The nanobody in this study covered a patch of loops on zebrafish leucine-rich repeat-containing protein 39 (lrrc39), a largely polar surface where acidic side chains lay among arginines and a few nonpolar groups. All structures were computed, and effects on binding were judged from the modelled interfaces, not measured.

Target sequence: MTGVTVCCGTVNSIKALWETRIKKTKDDLKKEKEQKDRRAVGRLTGAWEDRIILAKLKEKIVTEEGRVILRIEKEEWKTLPPALVQLSQIQEWQLHRIGLQRIPRFISSFQSLIVLDLSRNSVTEIPKEIGKLTRLRELLLSYNRVSYVPEELGCCENLEKLELAMNRDLDELPTQLSNLKKLSHLDLSMNQFTTIPDCVVNLPSLEWLDMGSNILETLPDNIHRMEKLHTLWLPRNELEYLPDNISRMKSLDTLVLSKNKLRDIPPLMEGMSNLRFVNFRDNPLTYDVTLPDLNEDVEEEENDREMFGREFMNFYIQEARKRGSQNFTSVLNVMLEGVSETA

Starting nanobody: EVQVVESGGGLVQPGGSLRLSCAASGFTFSRYSYAMAWYRQAPGNQHERVAIITSGGSTNYPDSVKGRFTISRDNAKNTGYLQMNSLKSEDTAVYYCAARYWGEGYRPEFDYWGQGTQVTVSS

In silico complex, binder last:
Amino acid sequence: MTGVTVCCGTVNSIKALWETRIKKTKDDLKKEKEQKDRRAVGRLTGAWEDRIILAKLKEKIVTEEGRVILRIEKEEWKTLPPALVQLSQIQEWQLHRIGLQRIPRFISSFQSLIVLDLSRNSVTEIPKEIGKLTRLRELLLSYNRVSYVPEELGCCENLEKLELAMNRDLDELPTQLSNLKKLSHLDLSMNQFTTIPDCVVNLPSLEWLDMGSNILETLPDNIHRMEKLHTLWLPRNELEYLPDNISRMKSLDTLVLSKNKLRDIPPLMEGMSNLRFVNFRDNPLTYDVTLPDLNEDVEEEENDREMFGREFMNFYIQEARKRGSQNFTSVLNVMLEGVSETA
Amino acid sequence: EVQVVESGGGLVQPGGSLRLSCAASGFTFSRYSYAMAWYRQAPGNQHERVAIITSGGSTNYPDSVKGRFTISRDNAKNTGYLQMNSLKSEDTAVYYCAARYWGEGYRPEFDYWGQGTQVTVSS
């Protein structure tokens, strides 16, 4: 609820005001349609068309839990009309599967926006005007065609959640993204990133990162600078090794590395006490390891043990250490064959 | 079905140049998101990625070839290229073209490899 009011129902009063304005606009448009029909001459342009479009847009406004939401579903809107700026108090756009091709530059007029959800559209570009939306907390653009992120996104100082999954041509981010001091959730999956950008490593508050289904071959050596990261999704990349510094990621709880090209597991990962869920499935690990049957009273699915288990990781590290030592001993014995056995 | 075929390998003297080509079929560069990469493998070694180009045009190279190799593409000809300059004996390997393409299906990752083309650098 915003500020002091002359009555106790400030939130309800705001809702009632919006509902009254919507009804009045509908009534006005009905009267105008009747007048237009009486004139019966060609199509109207200018202000009358804007009023008709505005009335249609006002029908798409809902109020939920004190938020004014523009919700459009099951309708094709390749572009949004400029008349929409007259509703600049909208706090959320929820525009899904409407075929939207661009975010209008007049988005800067929506200074009350907290959530901009344009998932599953045809958006190709984020306009620089996005940087004017300083109250924006969530920008959701997954399943679009965005290939470039403007540096002005770094001006959205309250942004907490950014989703850009399945923007197939997206392969880099502006350095200014690291200015997003509140960003805690970043989804960059199903794109064409070849590295984790430095600006992502430098996000001070990032807790959740998905870069699955990209083209990552390595991780940056300074990945441990992501001190608050607790969830890291990296499946379906081309990672051949992990940097030793990954073991210094003290907050990491969930690490998914399935379907990569990893040949080994860094031994220092054994000490990652917060790591609860780690997945190395479908990697060409050097050693073929089978977990021992240590407790036959416990029923576990083999996939569950690999999915949730530090158990596999730790056993692999111990077996790799043991087998590496045995191989060295075997080589030494062959070299000394016929003299004496020293191992 | 997606296929890639390499050509342009051969014998060259140290310091020389070669241009490898990678012809793609079964998809059209201009209609689909894709990444194209060149790998090489010398006898007894693992595959090494020596160049990648994304659909957005970003390129990446390992230090061993950076500044000497250049990946490019021609979407109209459905063909990618690897320009190899200042060749060294260490560059002797079989070179493979690989493509990863994102079709309209729910399966976002496809890996397609060619048969390879031999590059030999010797005096």

Residues were numbered sequentially along each chain, not by an antibody scheme. At the start, the binder's CDR2 hydrogen-bonded to target D169, D171 and Q192, while CDR1 and CDR3 met target R168. Binder R49 and R100 formed salt bridges with target E238.

## Round 1: G56S/F110Y

Binder G56, in CDR2, only grazed target D169 and D171, and F110, in CDR3, had no stable contact. Under G56S/F110Y, predicted binding was slightly improved, and this design became the running best.

S56 hydrogen-bonded to target D171, while Y110 stayed out of contact. The pose shifted, bringing binder Y106 against target M190 and ending the packing of binder S58 against D171. Pairing a hydroxyl with a carboxylate may have helped, but neither substitution was tested alone.

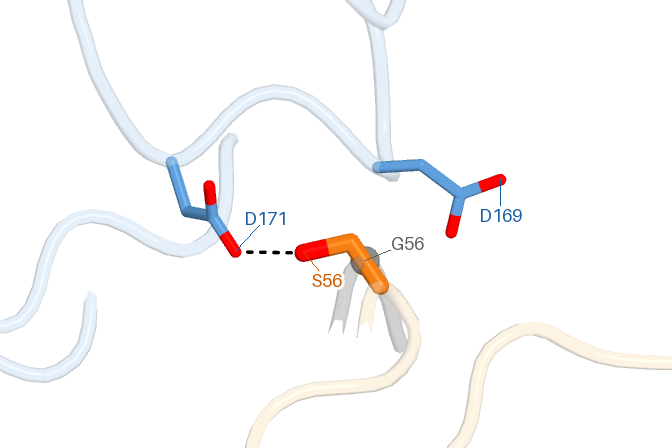
G56S beside target D169 and D171, with the old residue gray, the new one orange and the target's residues blue. Each close-up shows one of several predicted models, with close polar atoms joined by dashes; the text follows the consensus of the predictions, so the two can differ.

## Round 2: S30D/S56G

Binder S30, in CDR1, had no lasting contact, whereas S56 bonded to target D171. What S30D/S56G produced was slightly weaker predicted binding, and the running best stood.

D30 found no partner, and G56 merely brushed D171. The missing hydrogen bond was a plausible cause.

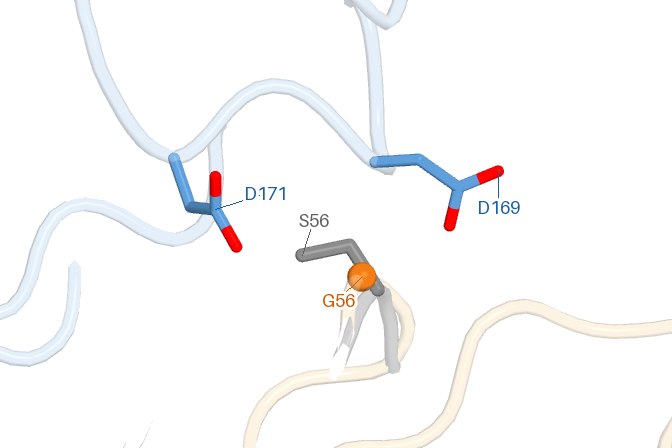
S56G with target D169 and D171.

## Round 3: A37S/S56G

Binder A37, a CDR1 residue without stable target contact, was replaced along with S56, the partner of target D171. Under A37S/S56G, predicted affinity held about steady, and neither substitution was kept.

S37 made no contact, and position 56 lost its bond. In a shifted pose, binder R31 and S33 gained hydrogen bonds to target R168, and S33 to target Q192. These perhaps offset the losses, which included the packing of binder I52 and Y106 against target T194 and M190.

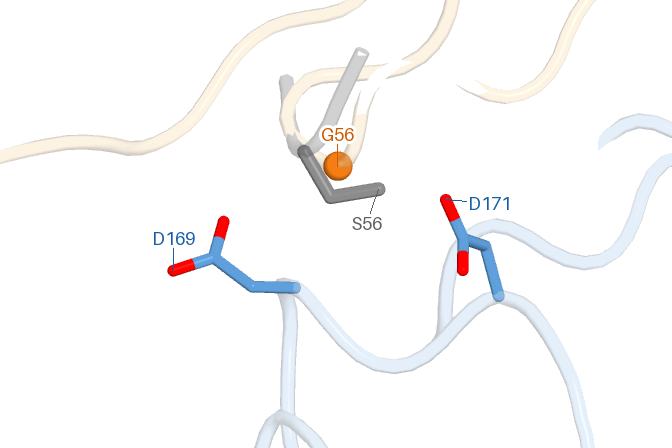
S56G near target D169 and D171.

## Round 4: S56G/G103T

Binder S56 bonded to target D171, and G103, in CDR3, lightly touched target R168. Modelled binding under S56G/G103T was slightly impaired, so the running best stayed.

T103 only skimmed R168, although binder S33 gained a hydrogen bond to it. The bond from position 56 disappeared, as did the I52 and Y106 packing lost in round 3, and together these may have outweighed the gain.

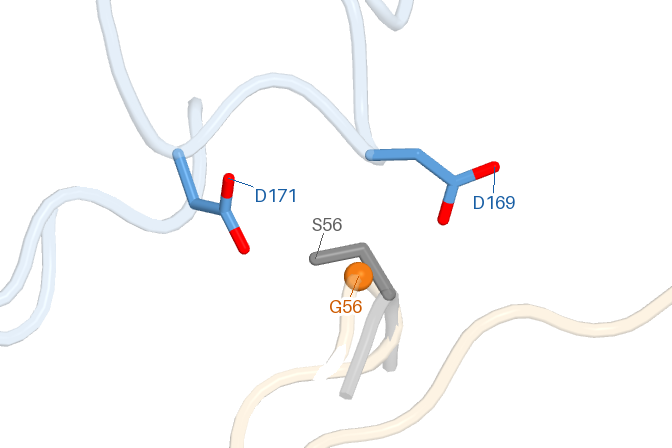
Target D169 and D171 around S56G.

## Round 5: A35T/S56G

Binder A35, in CDR1, lay just within reach of target Q192 and I215, while S56 bonded to target D171. A35T/S56G produced far weaker predicted binding and was discarded.

The nanobody could not be placed reliably, so no new contacts could be read. Because S56G had cost little in other pairings, suspicion fell on the branched threonine, which may have been too bulky here.

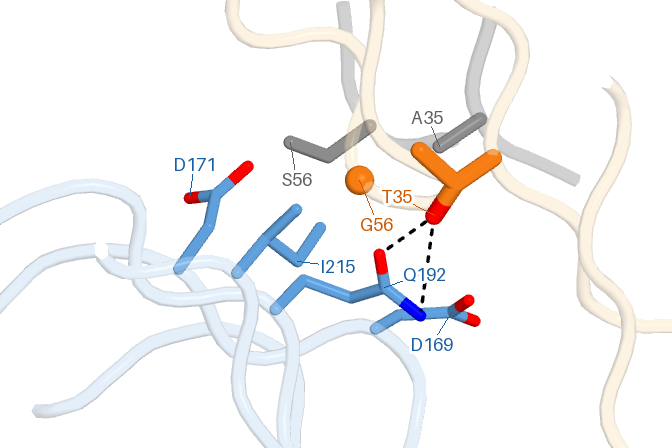
A35T/S56G with target D169, D171, Q192 and I215.

## Round 6: Y32G/S56G

Binder Y32, in CDR1, had no persistent target contact, and S56 held its bond to target D171. Under Y32G/S56G, predicted affinity went up. The new running best differed from the start by Y32G/F110Y.

G32 made no contact and G56 gave up the bond, but binder S58 again rested against D171, and binder W102 hydrogen-bonded to the backbone of target N191. Since S56G had accompanied no earlier gain, Y32G was the likelier contributor, perhaps by letting the loops settle differently.

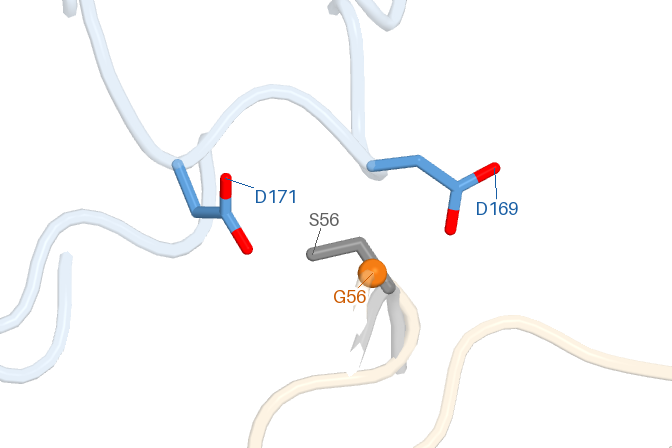
S56G alongside target D169 and D171.

## Round 7: G32Y/N60K

Binder G32 lacked a steady partner, whereas N60, in CDR2, sat against target T194. Predicted binding under G32Y/N60K was severely impaired, and the running best was retained.

No dependable pose emerged. A long, charged lysine may have fitted poorly beside T194, though its effect could not be separated from that of the restored tyrosine.

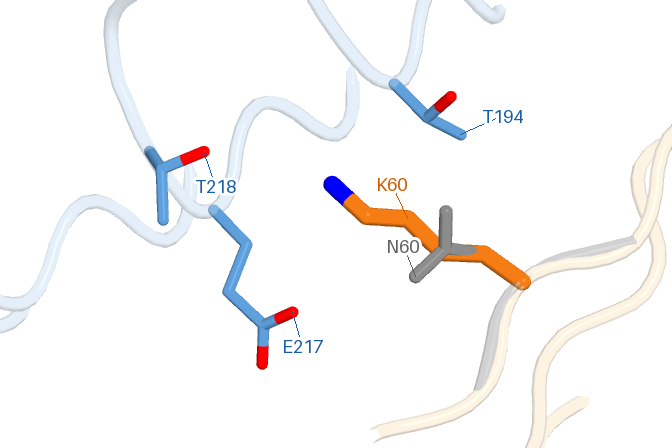
N60K near target T194, E217 and T218, with the old binder overlaid on the new pose.

## Round 8: G32Y/G103M

Binder G103 grazed target M166 and R168, and G32 touched nothing consistently. What G32Y/G103M produced was weaker computed binding, so it was dropped.

Methionine added no firmer contact, and Y32 made none. Binder W102 lost its bond to target N191, and binder Y106 left target M190. Both larger residues tried at 103 thus coincided with lost Y106 packing, hinting that glycine suited this loop, though neither was tested alone.

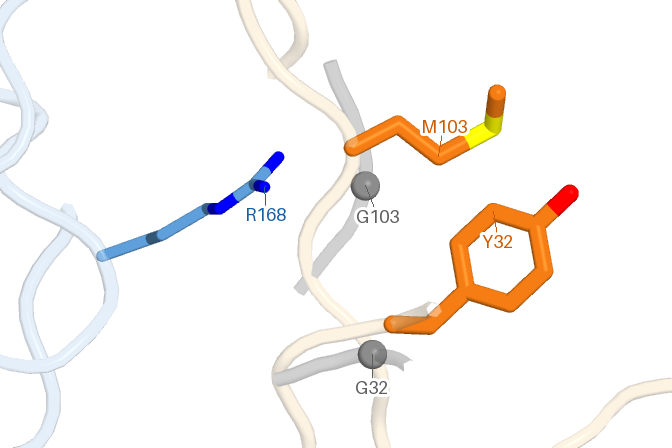
G32Y/G103M with target R168.

## Round 9: G32Y/S55T

Binder S55, in CDR2, hydrogen-bonded to target D169 and Q192, while G32 had no regular contact. Under G32Y/S55T, expected affinity went down slightly, leaving the running best in place.

T55 kept the bonds to Q192 but only leaned against D169, and Y32 remained unengaged. Either the lost hydrogen bond or the returning tyrosine could have explained the small decline.

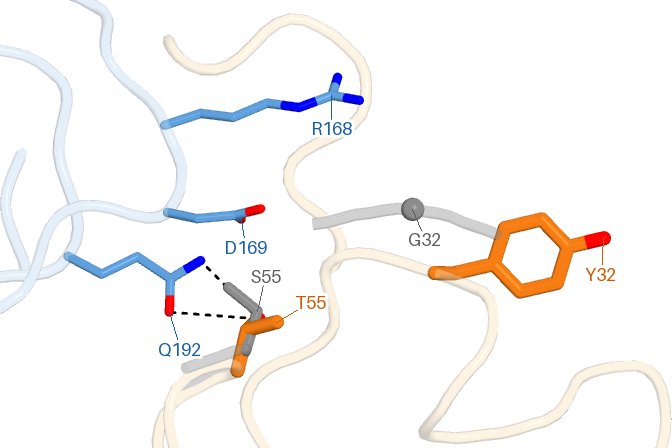
G32Y/S55T with target R168, D169 and Q192.

## Round 10: G32Y/Y101P

Neither binder G32 nor Y101, in CDR3, touched the target steadily. Modelled binding under G32Y/Y101P was greatly impaired, and the pair was not carried forward.

The complex had no trustworthy arrangement. Proline restricts the backbone and removes an amide hydrogen, so it may have distorted the stretch bearing the binder's contact residues R100 and W102.

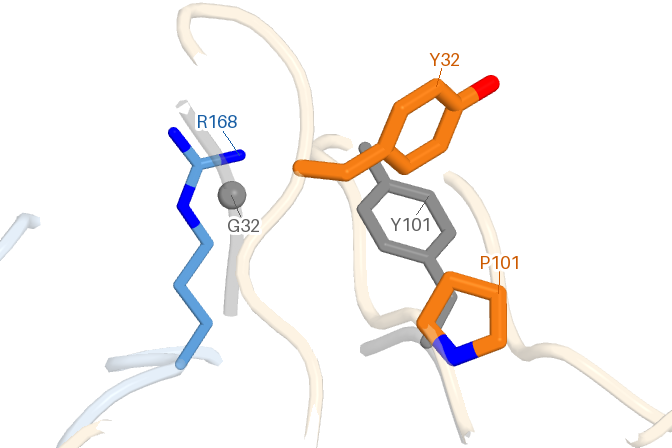
G32Y/Y101P near target R168, with the old binder superimposed on the new pose.

## Round 11: G32Y/Y101V

The same noncontacting binder residues were replaced, now with valine at 101. G32Y/Y101V produced weaker predicted binding, and the running best held.

Neither new residue engaged the target, but binder W102 lost its bond to the backbone of target N191. Y101 may have supported the shape of CDR3, although G32Y confounded both tests of it.

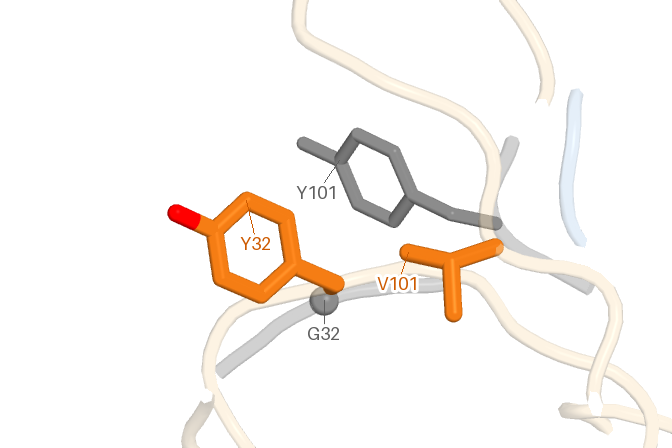
G32Y/Y101V, with no target residue near enough to draw.

## Round 12: R31S/G56R

Binder R31, in CDR1, had no stable contact, and G56 just brushed target D171. Under R31S/G56R, predicted affinity went up, and both substitutions joined the running best.

R56 formed salt bridges with target D171 and E172, hydrogen-bonded to the backbone of target S147, and lay against S147, D169 and D171. S31 made no contact, and binder S58 lost its packing against D171. A long, positive side chain reaching into an acidic cluster was the likely explanation, though R31S could have contributed.

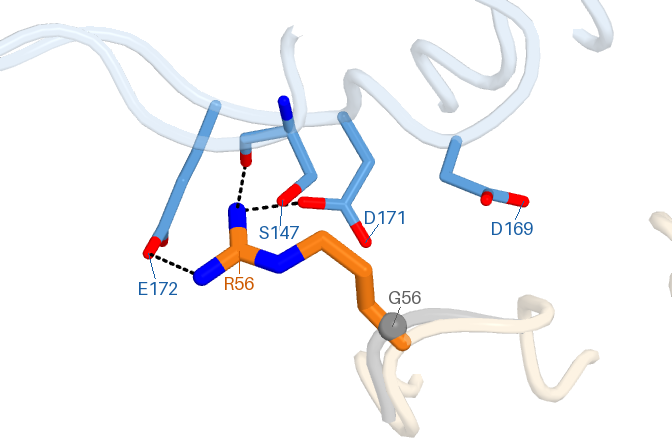
G56R with target S147, D169, D171 and E172.

## Round 13: T54H/S58K/R107W

In the binder's CDR2, T54 and S58 hydrogen-bonded to target D171, and T54 also rested on target Q192. Binder R107, in CDR3, sat near the like-charged target R236. Predicted binding under T54H/S58K/R107W was sharply impaired, and none of the three was kept.

The pose was too uncertain to interpret. Larger residues may have disrupted the bonds to D171, outweighing any relief of charge repulsion, but the tryptophan could also have been responsible.

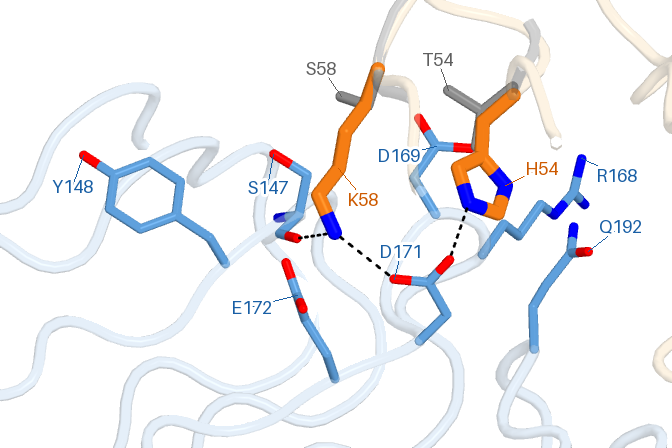
T54H/S58K near target D169, D171, E172 and Q192, with the old binder laid over the new pose.

## Round 14: Y106F

Binder Y106, in CDR3, lay against target Y143, M166 and M190. What Y106F produced was essentially unaltered predicted binding, and the running best kept its tyrosine.

F106 contacted both methionines and target S213 in place of Y143. Binder E109 gained a salt bridge with target R236, while binder W102 left target I215. The hydroxyl therefore seemed dispensable, with either ring able to cover the methionines.

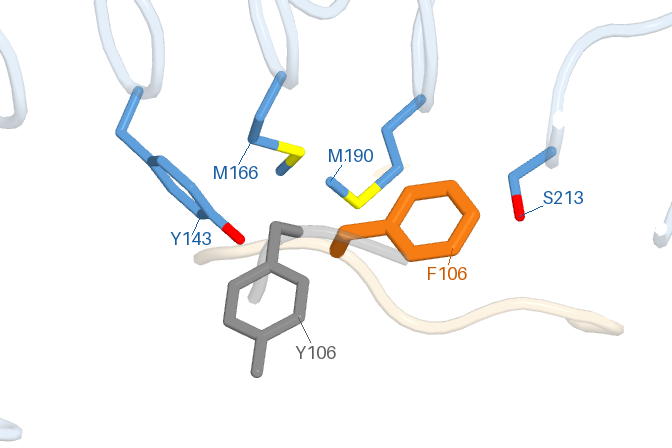
Y106F with target Y143, M166, M190 and S213.

## What the predictions favored

The overall best came from round 12 and carried R31S/Y32G/G56R/F110Y. It was predicted to bind far better than the start, with moderate confidence in the modelled interface.

Final nanobody: EVQVVESGGGLVQPGGSLRLSCAASGFTFSSGSYAMAWYRQAPGNQHERVAIITSRGSTNYPDSVKGRFTISRDNAKNTGYLQMNSLKSEDTAVYYCAARYWGEGYRPEYDYWGQGTQVTVSS

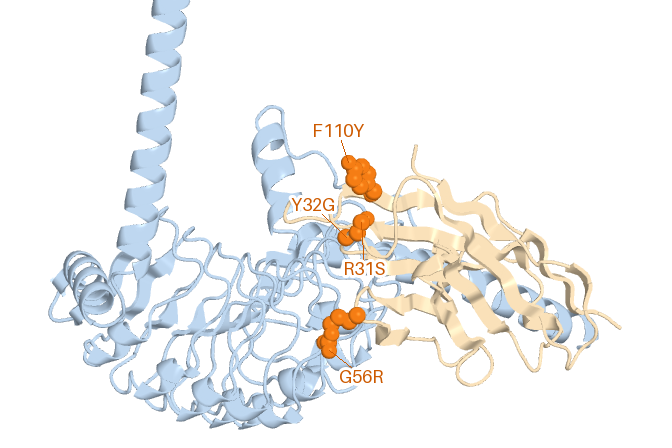
The final complex, with the target pale blue, the binder pale orange and side chains differing from the start as orange spheres.

The predictions favored a CDR2 matched to the target's acidic D169, D171 and E172, with small hydroxyl side chains at binder positions 54, 55 and 58 and arginine at 56. A second acidic area, target E217 and E238, was met by binder R49, R100 and Y39. Nonpolar packing came from binder I52 and W102 against target I215, and from an aromatic ring at binder 106 against target M166 and M190.

Less certainly, because substitutions came in groups, the models preferred glycine at binder 32 and 103, alanine at 35, asparagine at 60 and tyrosine at 101. The designs they most disfavored carried threonine at 35, lysine at 60, proline at 101, or bulky replacements at 54, 58 and 107 together.